# Mutations of an antibody Fv directed at a bacterial GIY-YIG domain protein

The starting design was an antibody Fv, modelled with both chains resting against a bacterial GIY-YIG domain-containing protein.

Target sequence: MKKGRKREWAVYILRCGDGSLYTGIAKDVAARVERHRRGKGAAYTRTHLPVRLVYQEPRRTRSSALIREAQIKRMSRSSKKKMICGRYAGIDKIQN

Starting design: VH: QITLKESGPTLVKPTQTLTLTCTVSGFSLTKYDVHWIRQPPGKALEWLGVIYLNDKKHYNAAFMSRLTITKDNSKNQVVLTMNNMDPVDTATYYCARLAFLYDPRAYWGQGTLVTVSS VL: DIQMTQSPSSLSASVGDRVTITCKASQDVIFEVAWYQQKPGKAPKLLIYDSRKLQTGVPDRFSGSGYGTDFTFTISSLQPEDIATYFCQQDFKLPYTFGQGTKLEIK

Structure prediction before any mutation:
Amino acid sequence: MKKGRKREWAVYILRCGDGSLYTGIAKDVAARVERHRRGKGAAYTRTHLPVRLVYQEPRRTRSSALIREAQIKRMSRSSKKKMICGRYAGIDKIQN
Amino acid sequence: QITLKESGPTLVKPTQTLTLTCTVSGFSLTKYDVHWIRQPPGKALEWLGVIYLNDKKHYNAAFMSRLTITKDNSKNQVVLTMNNMDPVDTATYYCARLAFLYDPRAYWGQGTLVTVSS
Amino acid sequence: DIQMTQSPSSLSASVGDRVTITCKASQDVIFEVAWYQQKPGKAPKLLIYDSRKLQTGVPDRFSGSGYGTDFTFTISSLQPEDIATYFCQQDFKLPYTFGQGTKLEIK
Repeated sequence: MKKGRKREWAVYILRCGDGSLYTGIAKDVAARVERHRRGKGAAYTRTHLPVRLVYQEPRRTRSSALIREAQIKRMSRSSKKKMICGRYAGIDKIQN
Repeated sequence: QITLKESGPTLVKPTQTLTLTCTVSGFSLTKYDVHWIRQPPGKALEWLGVIYLNDKKHYNAAFMSRLTITKDNSKNQVVLTMNNMDPVDTATYYCARLAFLYDPRAYWGQGTLVTVSS
Repeated sequence: DIQMTQSPSSLSASVGDRVTITCKASQDVIFEVAWYQQKPGKAPKLLIYDSRKLQTGVPDRFSGSGYGTDFTFTISSLQPEDIATYFCQQDFKLPYTFGQGTKLEIK
């Protein structure tokens, strides 16, 4: 059941069963993640179950989401992991 | 109330096949994955495998040649089959619904001790 | 496979003490570490998930922290009922793996 929330575009990252990181975009991230989990998402995630949502970032437009998706896909695995952890904990990767 | 319960034999002879049944209640096997984990006496837990909501499976490579996990969604049952049992396979066997995706909660069965000896 | 190395193997402390247990993952697991309590003859009980989130119904004297490879579990004020073995677990990559456990005793 949807809560009637305004849907914005988001860029999201799934952690796959082999530890790999899959980046995508959606307006309804929860629904998209459920499709991946059921094996009805992208070809990559269908062969690398289970998947778990570990990151999402809102974007105002599809174009902005696509640009950000491309940026994230070019990041190294190490940089992606640092970004995921920083967002999760609310921790900036600062020298505190 | 969410529960999982393991049932099956408690004594198995070497080379025999172990079959354990996990009966679940309070949730649908079409919506949640079920894992099998074992614990040899005095040792660390060992993850054996998972059957997903969509019937796909993933087995720990260390057990993959001997291990089969199946389920019947309508009977709320998940079945573990492990061939060619050896005394080193003596352990408490658990089925569990682990924290995953939208639901952080974990639910473990009480476990069943399976002894493999002559 | 990701190895979870737990320290110490055993620990003896007094009621009211602060207890700290560490777990090191052989690979970066982001925040995907859980901590379990296990009493003799019982199934593991989840205390902490995602390195720091408290499971429902778990007292707030239990806490966790860390990301990447280094994780810490803390009991802020040890109680008599906290006698148990404690395990870390990574759920970042299959096969899921567990630390060897820390047996906690009261002096």

Heavy- and light-chain residues carry the prefixes H: and L:, target residues carry none, and numbering is sequential along each chain. All structures, and every judgement of whether a mutation strengthened, weakened or maintained binding, came from computation rather than measurement.

The light chain covered a largely hydrophobic patch (Val54, Ile84, Cys85 and Tyr88) with L:Ile30 and L:Phe31. L:Glu32 formed salt bridges with Arg15 and Arg52, and L:Asp50 also paired with Arg52, while CDR-L3 hydrogen-bonded through its backbone to Arg15 and Gly17. The heavy-chain loops lay against Val33, Arg37, Leu49, Pro50 and Arg52. Each candidate was compared with its parent, the best design up to that point.

(1) L:p.Asp28Glu/L:p.Tyr96Ser ranked lower than the starting design. In CDR-L1, L:Glu28 still lay against Lys81, but its backbone no longer hydrogen-bonded to it. In CDR-L3, the small serine gave up the tyrosine's marginal contact with Pro50. Either loss could have been responsible.

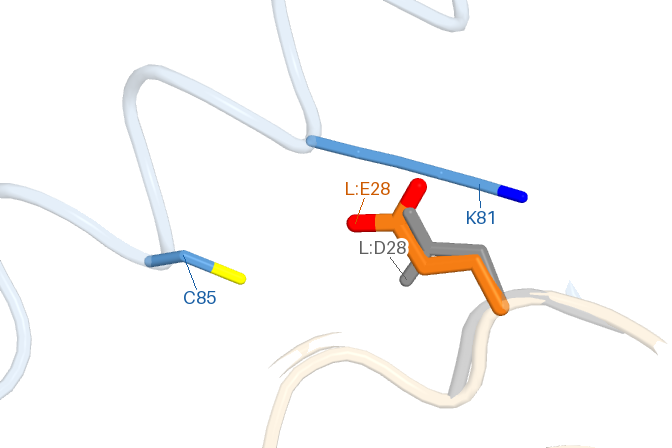
L:p.Asp28Glu beside Lys81 and Cys85, with the old side chain gray, the new one orange and target residues blue. Here and below, any dashes link polar atoms that lie close in one sampled model; the discussion ignores those that don't recur across predictions.

(2) H:p.Tyr52Phe gave a large predicted gain and became the parent. The CDR-H2 ring stayed against Leu49 and Pro50, although the hydrogen bond to the Leu49 backbone disappeared. Burying a hydroxyl on this nonpolar surface may have cost more in lost hydration than that bond repaid.

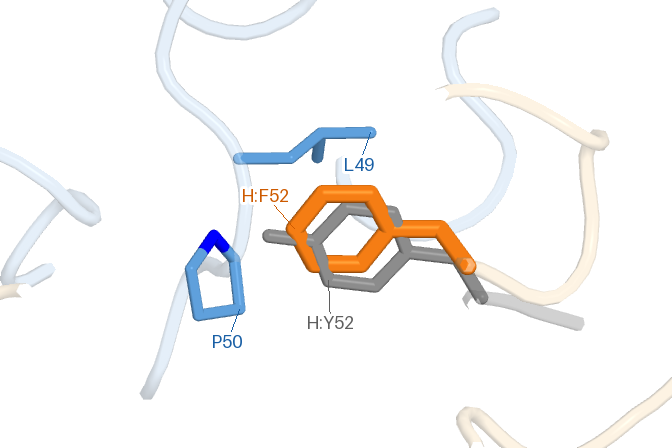
H:p.Tyr52Phe with Leu49 and Pro50.

(3) L:p.Asp50Ile was predicted to be deleterious. This CDR-L2 position kept its backbone hydrogen bond to Tyr88 but lost its salt bridge with Arg52. Elsewhere, L:Lys53 left Tyr88 and L:Phe92 left Lys81. A new salt bridge from L:Asp91 to Arg52 and a hydrogen bond from L:Ser51 to Tyr88 apparently did not compensate.

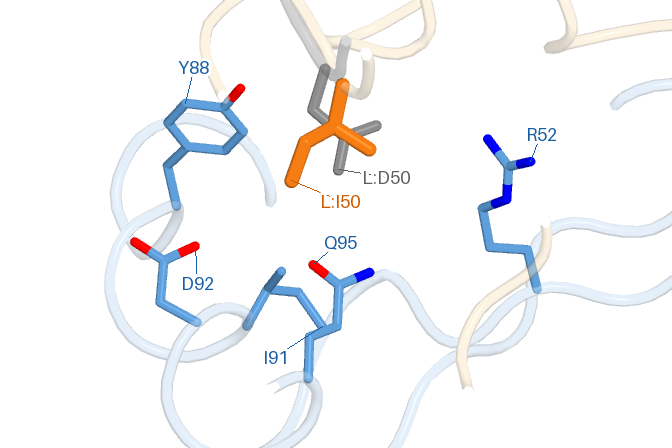
L:p.Asp50Ile with Arg52, Tyr88 and Asp92.

(4) H:p.Asn54Gln/H:p.Leu101Trp scored far below the parent, and the complex could not be modelled reliably. Previously, H:Leu101 in CDR-H3 had rested on Val33 and Leu53, while H:Asn54 in CDR-H2 only grazed Arg38, Gly39 and Leu49. Tryptophan may have been too bulky, although neither mutation was tested alone.

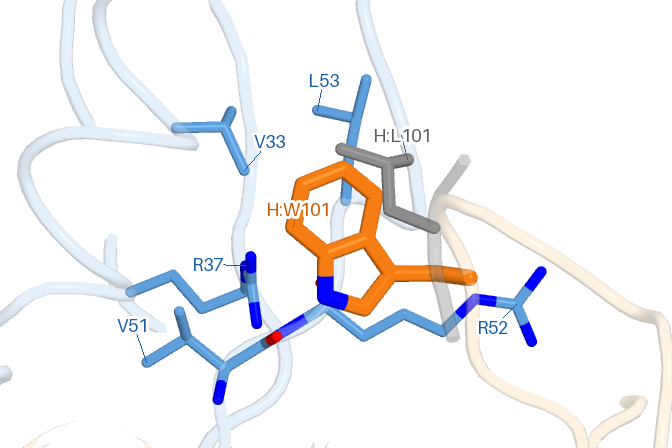
H:p.Leu101Trp overlaid on the parent's pose, with Val33, Arg52 and Leu53.

(5) H:p.Leu53Glu produced a large predicted loss. The CDR-H2 leucine had leaned on Arg37, and the mutant had no dependable binding geometry. Although glutamate can pair with arginine, the result suggested that this position favored nonpolar contact with the arginine's hydrocarbon stem.

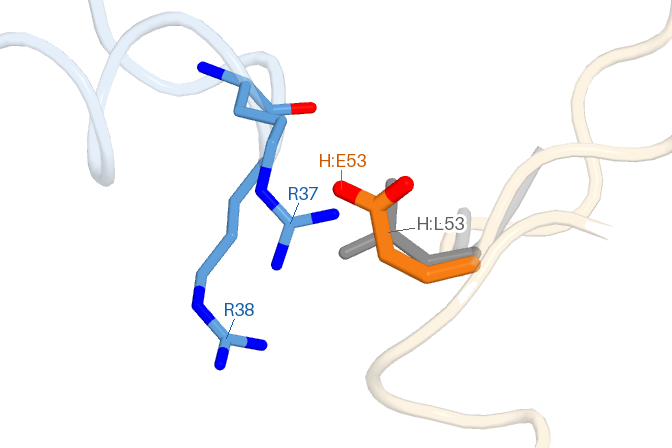
H:p.Leu53Glu overlaid on the parent's pose, with Arg37 and Arg38.

(6) H:p.Leu53Trp also ranked far lower. The tryptophan hydrogen-bonded to the Arg37 backbone, but its packing shifted from Arg37 to Arg38, and L:Phe92 lost contact with Lys81. Together with candidate 5, this pointed to a preference for a nonpolar side chain of moderate size.

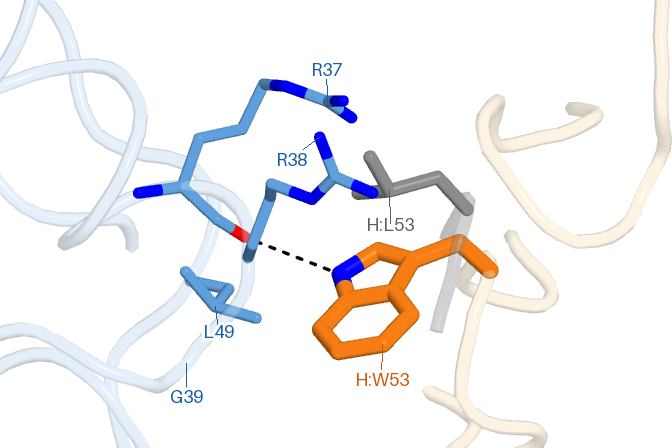
H:p.Leu53Trp with Arg37, Arg38, Gly39 and Leu49.

(7) H:p.Phe100Trp/H:p.Leu101Val was expected to be a stronger binder, and both CDR-H3 mutations were carried forward. H:Trp100 stayed against Arg37, whereas H:Val101 met Arg52 in place of Val33 and Leu53. H:Tyr102 lost a hydrogen bond to the Ala30 backbone. A broader ring beside a smaller neighbor may have fitted better, but their contributions could not be separated.

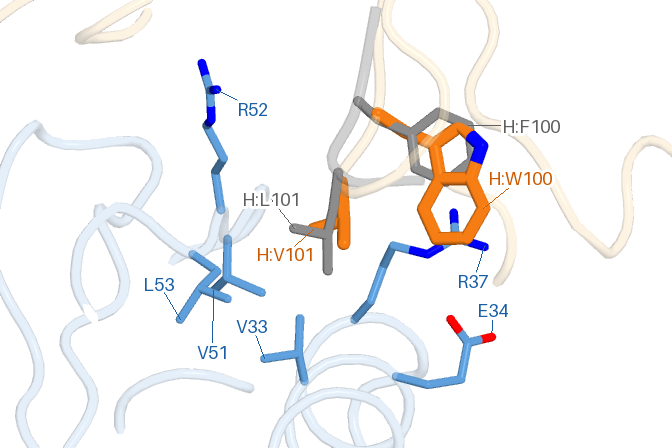
H:p.Phe100Trp/H:p.Leu101Val with Val33, Arg37, Arg52 and Leu53.

(8) H:p.Asp33Ala/L:p.Phe92Tyr was predicted to be strongly deleterious, and its placement on the target was uncertain. In the parent, L:Phe92 of CDR-L3 had nestled among Arg15, Gly19 and Lys81, while H:Asp33 of CDR-H1 scarcely reached Pro50. The added hydroxyl may have been poorly accommodated, or the aspartate may have supported its loop.

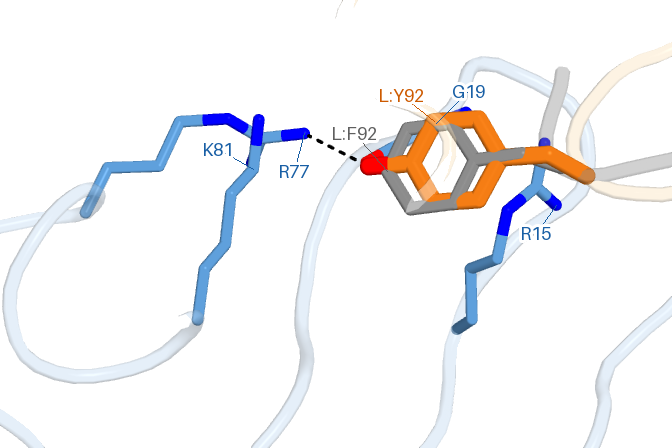
L:p.Phe92Tyr with Arg15, Gly19, Arg77 and Lys81.

(9) H:p.Trp100Leu/L:p.Ile30Glu scored far below the parent and yielded no trustworthy model of the complex. One mutation removed the aromatic ring from Arg37. The other placed a charge where the CDR-L1 isoleucine had contacted Val54, Lys81, Ile84 and Cys85. This candidate alone could not distinguish the two effects.

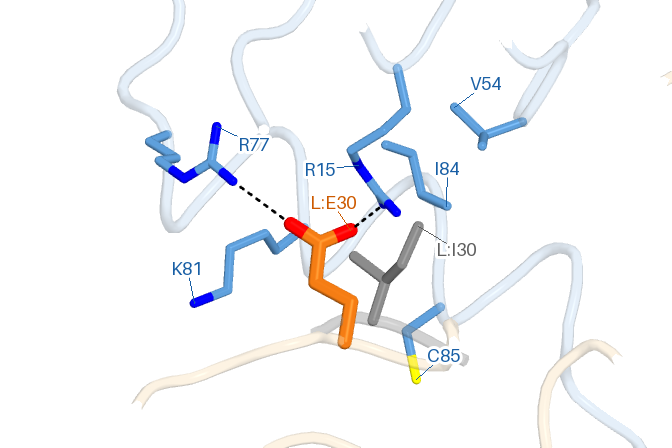
L:p.Ile30Glu with Val54, Lys81, Ile84 and Cys85.

(10) L:p.Ile30Glu on its own gave a large predicted loss, again without a well-defined complex. The glutamate was therefore sufficient for a loss like that of candidate 9, leaving the effect of H:p.Trp100Leu unknown. Burying a carboxylate in this hydrophobic patch was probably costly despite the nearby Lys81.

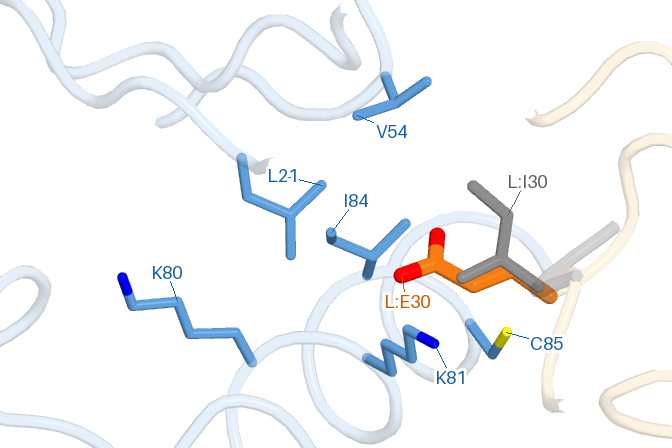
L:p.Ile30Glu overlaid on the parent's pose, with Val54, Lys81, Ile84 and Cys85.

(11) H:p.Lys56Gln/H:p.Ala99Leu ranked higher and became the parent. In CDR-H2, glutamine preserved the lysine's hydrogen bond to the Arg46 backbone. Neither H:Ala99 nor H:Leu99 in CDR-H3 made a persistent target contact, and L:Arg52 lost its hydrogen bond to the Tyr88 backbone. The contacts did not explain the gain, which might have reflected less charge repulsion near Arg46 or better packing within the antibody.

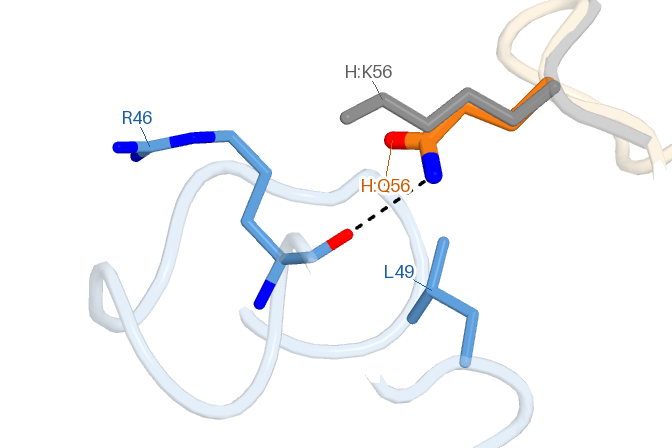
H:p.Lys56Gln with Arg46 and Leu49.

(12) H:p.Val101Thr/L:p.Glu32Phe was predicted to be neutral and was not retained. H:Thr101 traded contact with Arg52 for Leu53, hydrogen-bonding to that residue's backbone. In CDR-L1, L:Phe32 replaced two salt bridges with packing against Arg15, Arg52 and Val54. H:Trp100 lost Val33, and L:Ile30 lost Val54 and Cys85. The new contacts, including a salt bridge from L:Asp91 to Arg52, may have offset these losses.

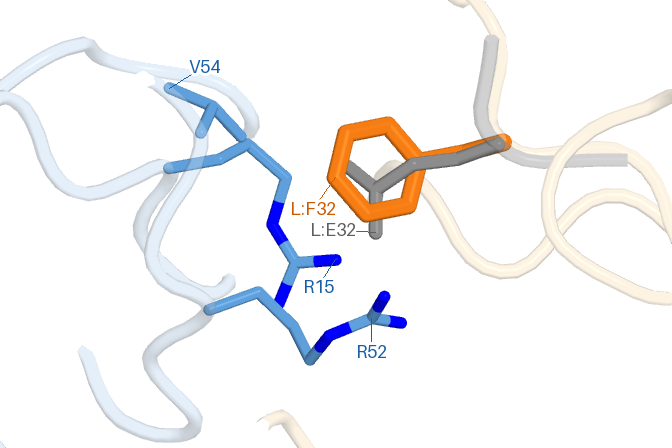
L:p.Glu32Phe with Arg15, Arg52 and Val54.

(13) H:p.Tyr32Phe/L:p.Lys93Glu scored about level with the parent, which was kept. With or without its hydroxyl, the CDR-H1 ring only brushed Arg37. In CDR-L3, L:Glu93 stayed against Asp18 but lost Gly19. The lysine had formed no salt bridge with Asp18, perhaps explaining why charge reversal was tolerated.

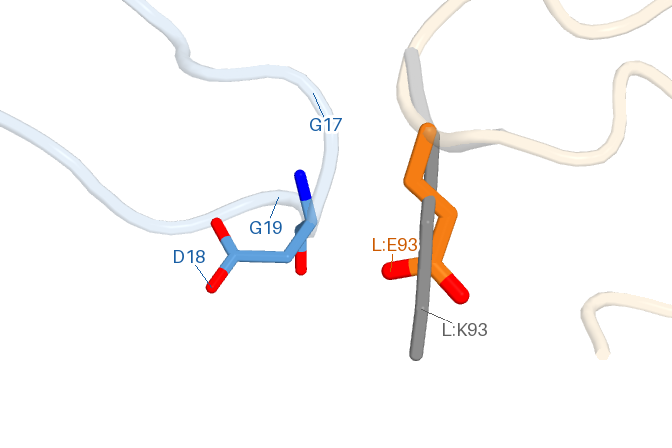
L:p.Lys93Glu with Gly17, Asp18 and Gly19.

(14) H:p.Phe52Met/H:p.Tyr102Val left predicted binding essentially unchanged and was not carried forward. Methionine covered Leu49 and Pro50 as phenylalanine had, consistent with a preference for nonpolar side chains there. In CDR-H3, valine gave up the tyrosine's contacts with Ala30 and Val33. H:Trp100 also lost Val33, while H:His58 gained a possibly compensating hydrogen bond to the Leu49 backbone.

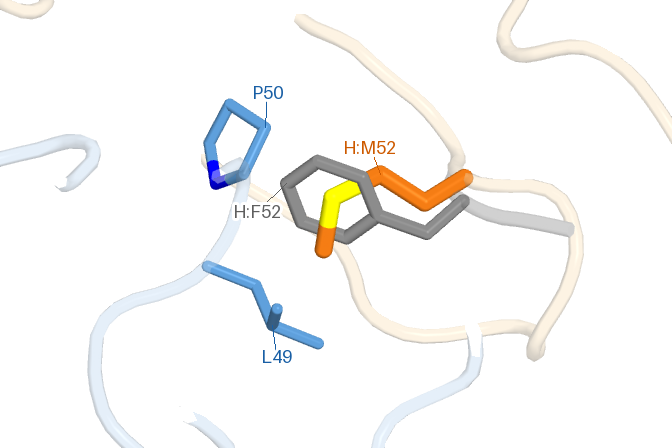
H:p.Phe52Met with Leu49 and Pro50.

(15) L:p.Leu94His was expected to be a weaker binder. This CDR-L3 position retained both its main-chain hydrogen bond with Gly17 and its contact with Pro50. Elsewhere, L:Arg52 regained its bond to the Tyr88 backbone and H:Asn54 stopped packing against Arg38. The local contacts offered no explanation, although polar histidine may have suited the proline ring less well than leucine.

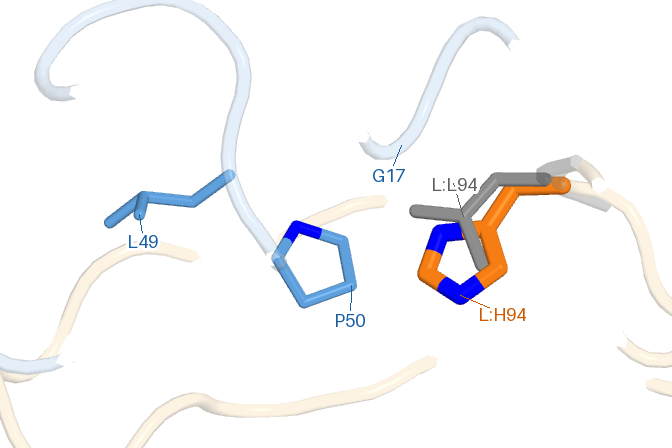
L:p.Leu94His with Gly17, Leu49 and Pro50.

(16) L:p.Ile30Asp/L:p.Leu94Phe ranked far lower, and no reliable arrangement on the target emerged. Aspartate introduced a charge where isoleucine had met Val54, Lys81 and Cys85, plausibly repeating the penalty of candidate 10. The larger phenylalanine near Pro50 could also have contributed.

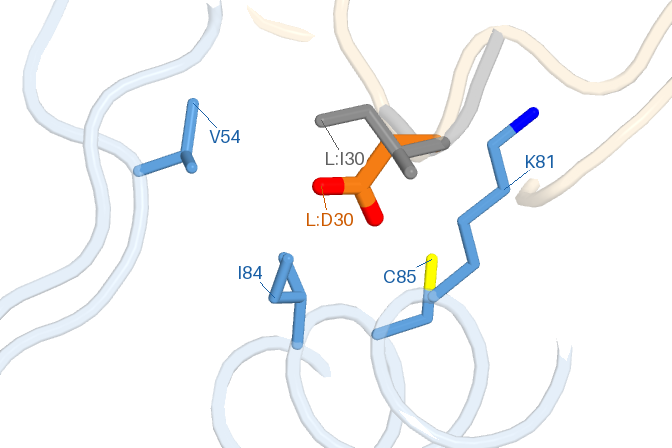
L:p.Ile30Asp overlaid on the parent's pose, with Val54, Lys81, Ile84 and Cys85.

Candidate 11 was the best design overall. It carried H:p.Tyr52Phe/H:p.Lys56Gln/H:p.Ala99Leu/H:p.Phe100Trp/H:p.Leu101Val with an unchanged light chain, scored far above the start, and had a confidently predicted interface.

Final design: VH: QITLKESGPTLVKPTQTLTLTCTVSGFSLTKYDVHWIRQPPGKALEWLGVIFLNDQKHYNAAFMSRLTITKDNSKNQVVLTMNNMDPVDTATYYCARLLWVYDPRAYWGQGTLVTVSS VL: DIQMTQSPSSLSASVGDRVTITCKASQDVIFEVAWYQQKPGKAPKLLIYDSRKLQTGVPDRFSGSGYGTDFTFTISSLQPEDIATYFCQQDFKLPYTFGQGTKLEIK

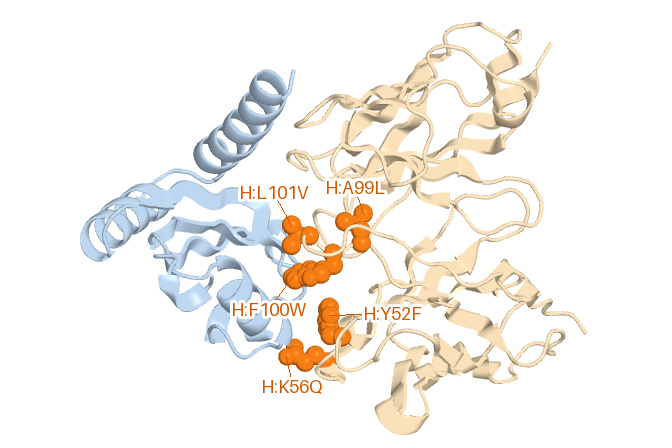
The final complex, with the target pale blue, the binder pale orange and side chains that differ from the start as orange spheres.

Overall, the predictions favored well-fitted nonpolar side chains at key positions, even though this target surface is rich in arginine. In the heavy chain, these were phenylalanine or, tentatively, methionine at H:52 against Leu49 and Pro50, and leucine at H:53 against Arg37. Aromatic H:Trp100 with compact H:Val101 was favored as a pair, as was H:Gln56 with H:Leu99. In the light chain, the predictions favored keeping L:Ile30 on the hydrophobic patch beside the unvaried L:Phe31, acidic L:Asp50 opposite Arg52, and L:Leu94 against Pro50. Positions H:32, H:102, L:32 and L:93 tolerated change in the combinations tested.

The predictions argued against an acid at L:30, glutamate or tryptophan at H:53, tyrosine at H:52, isoleucine at L:50 and histidine at L:94. Tryptophan at H:101 and tyrosine at L:92 were also suspect, although each appeared only alongside another mutation.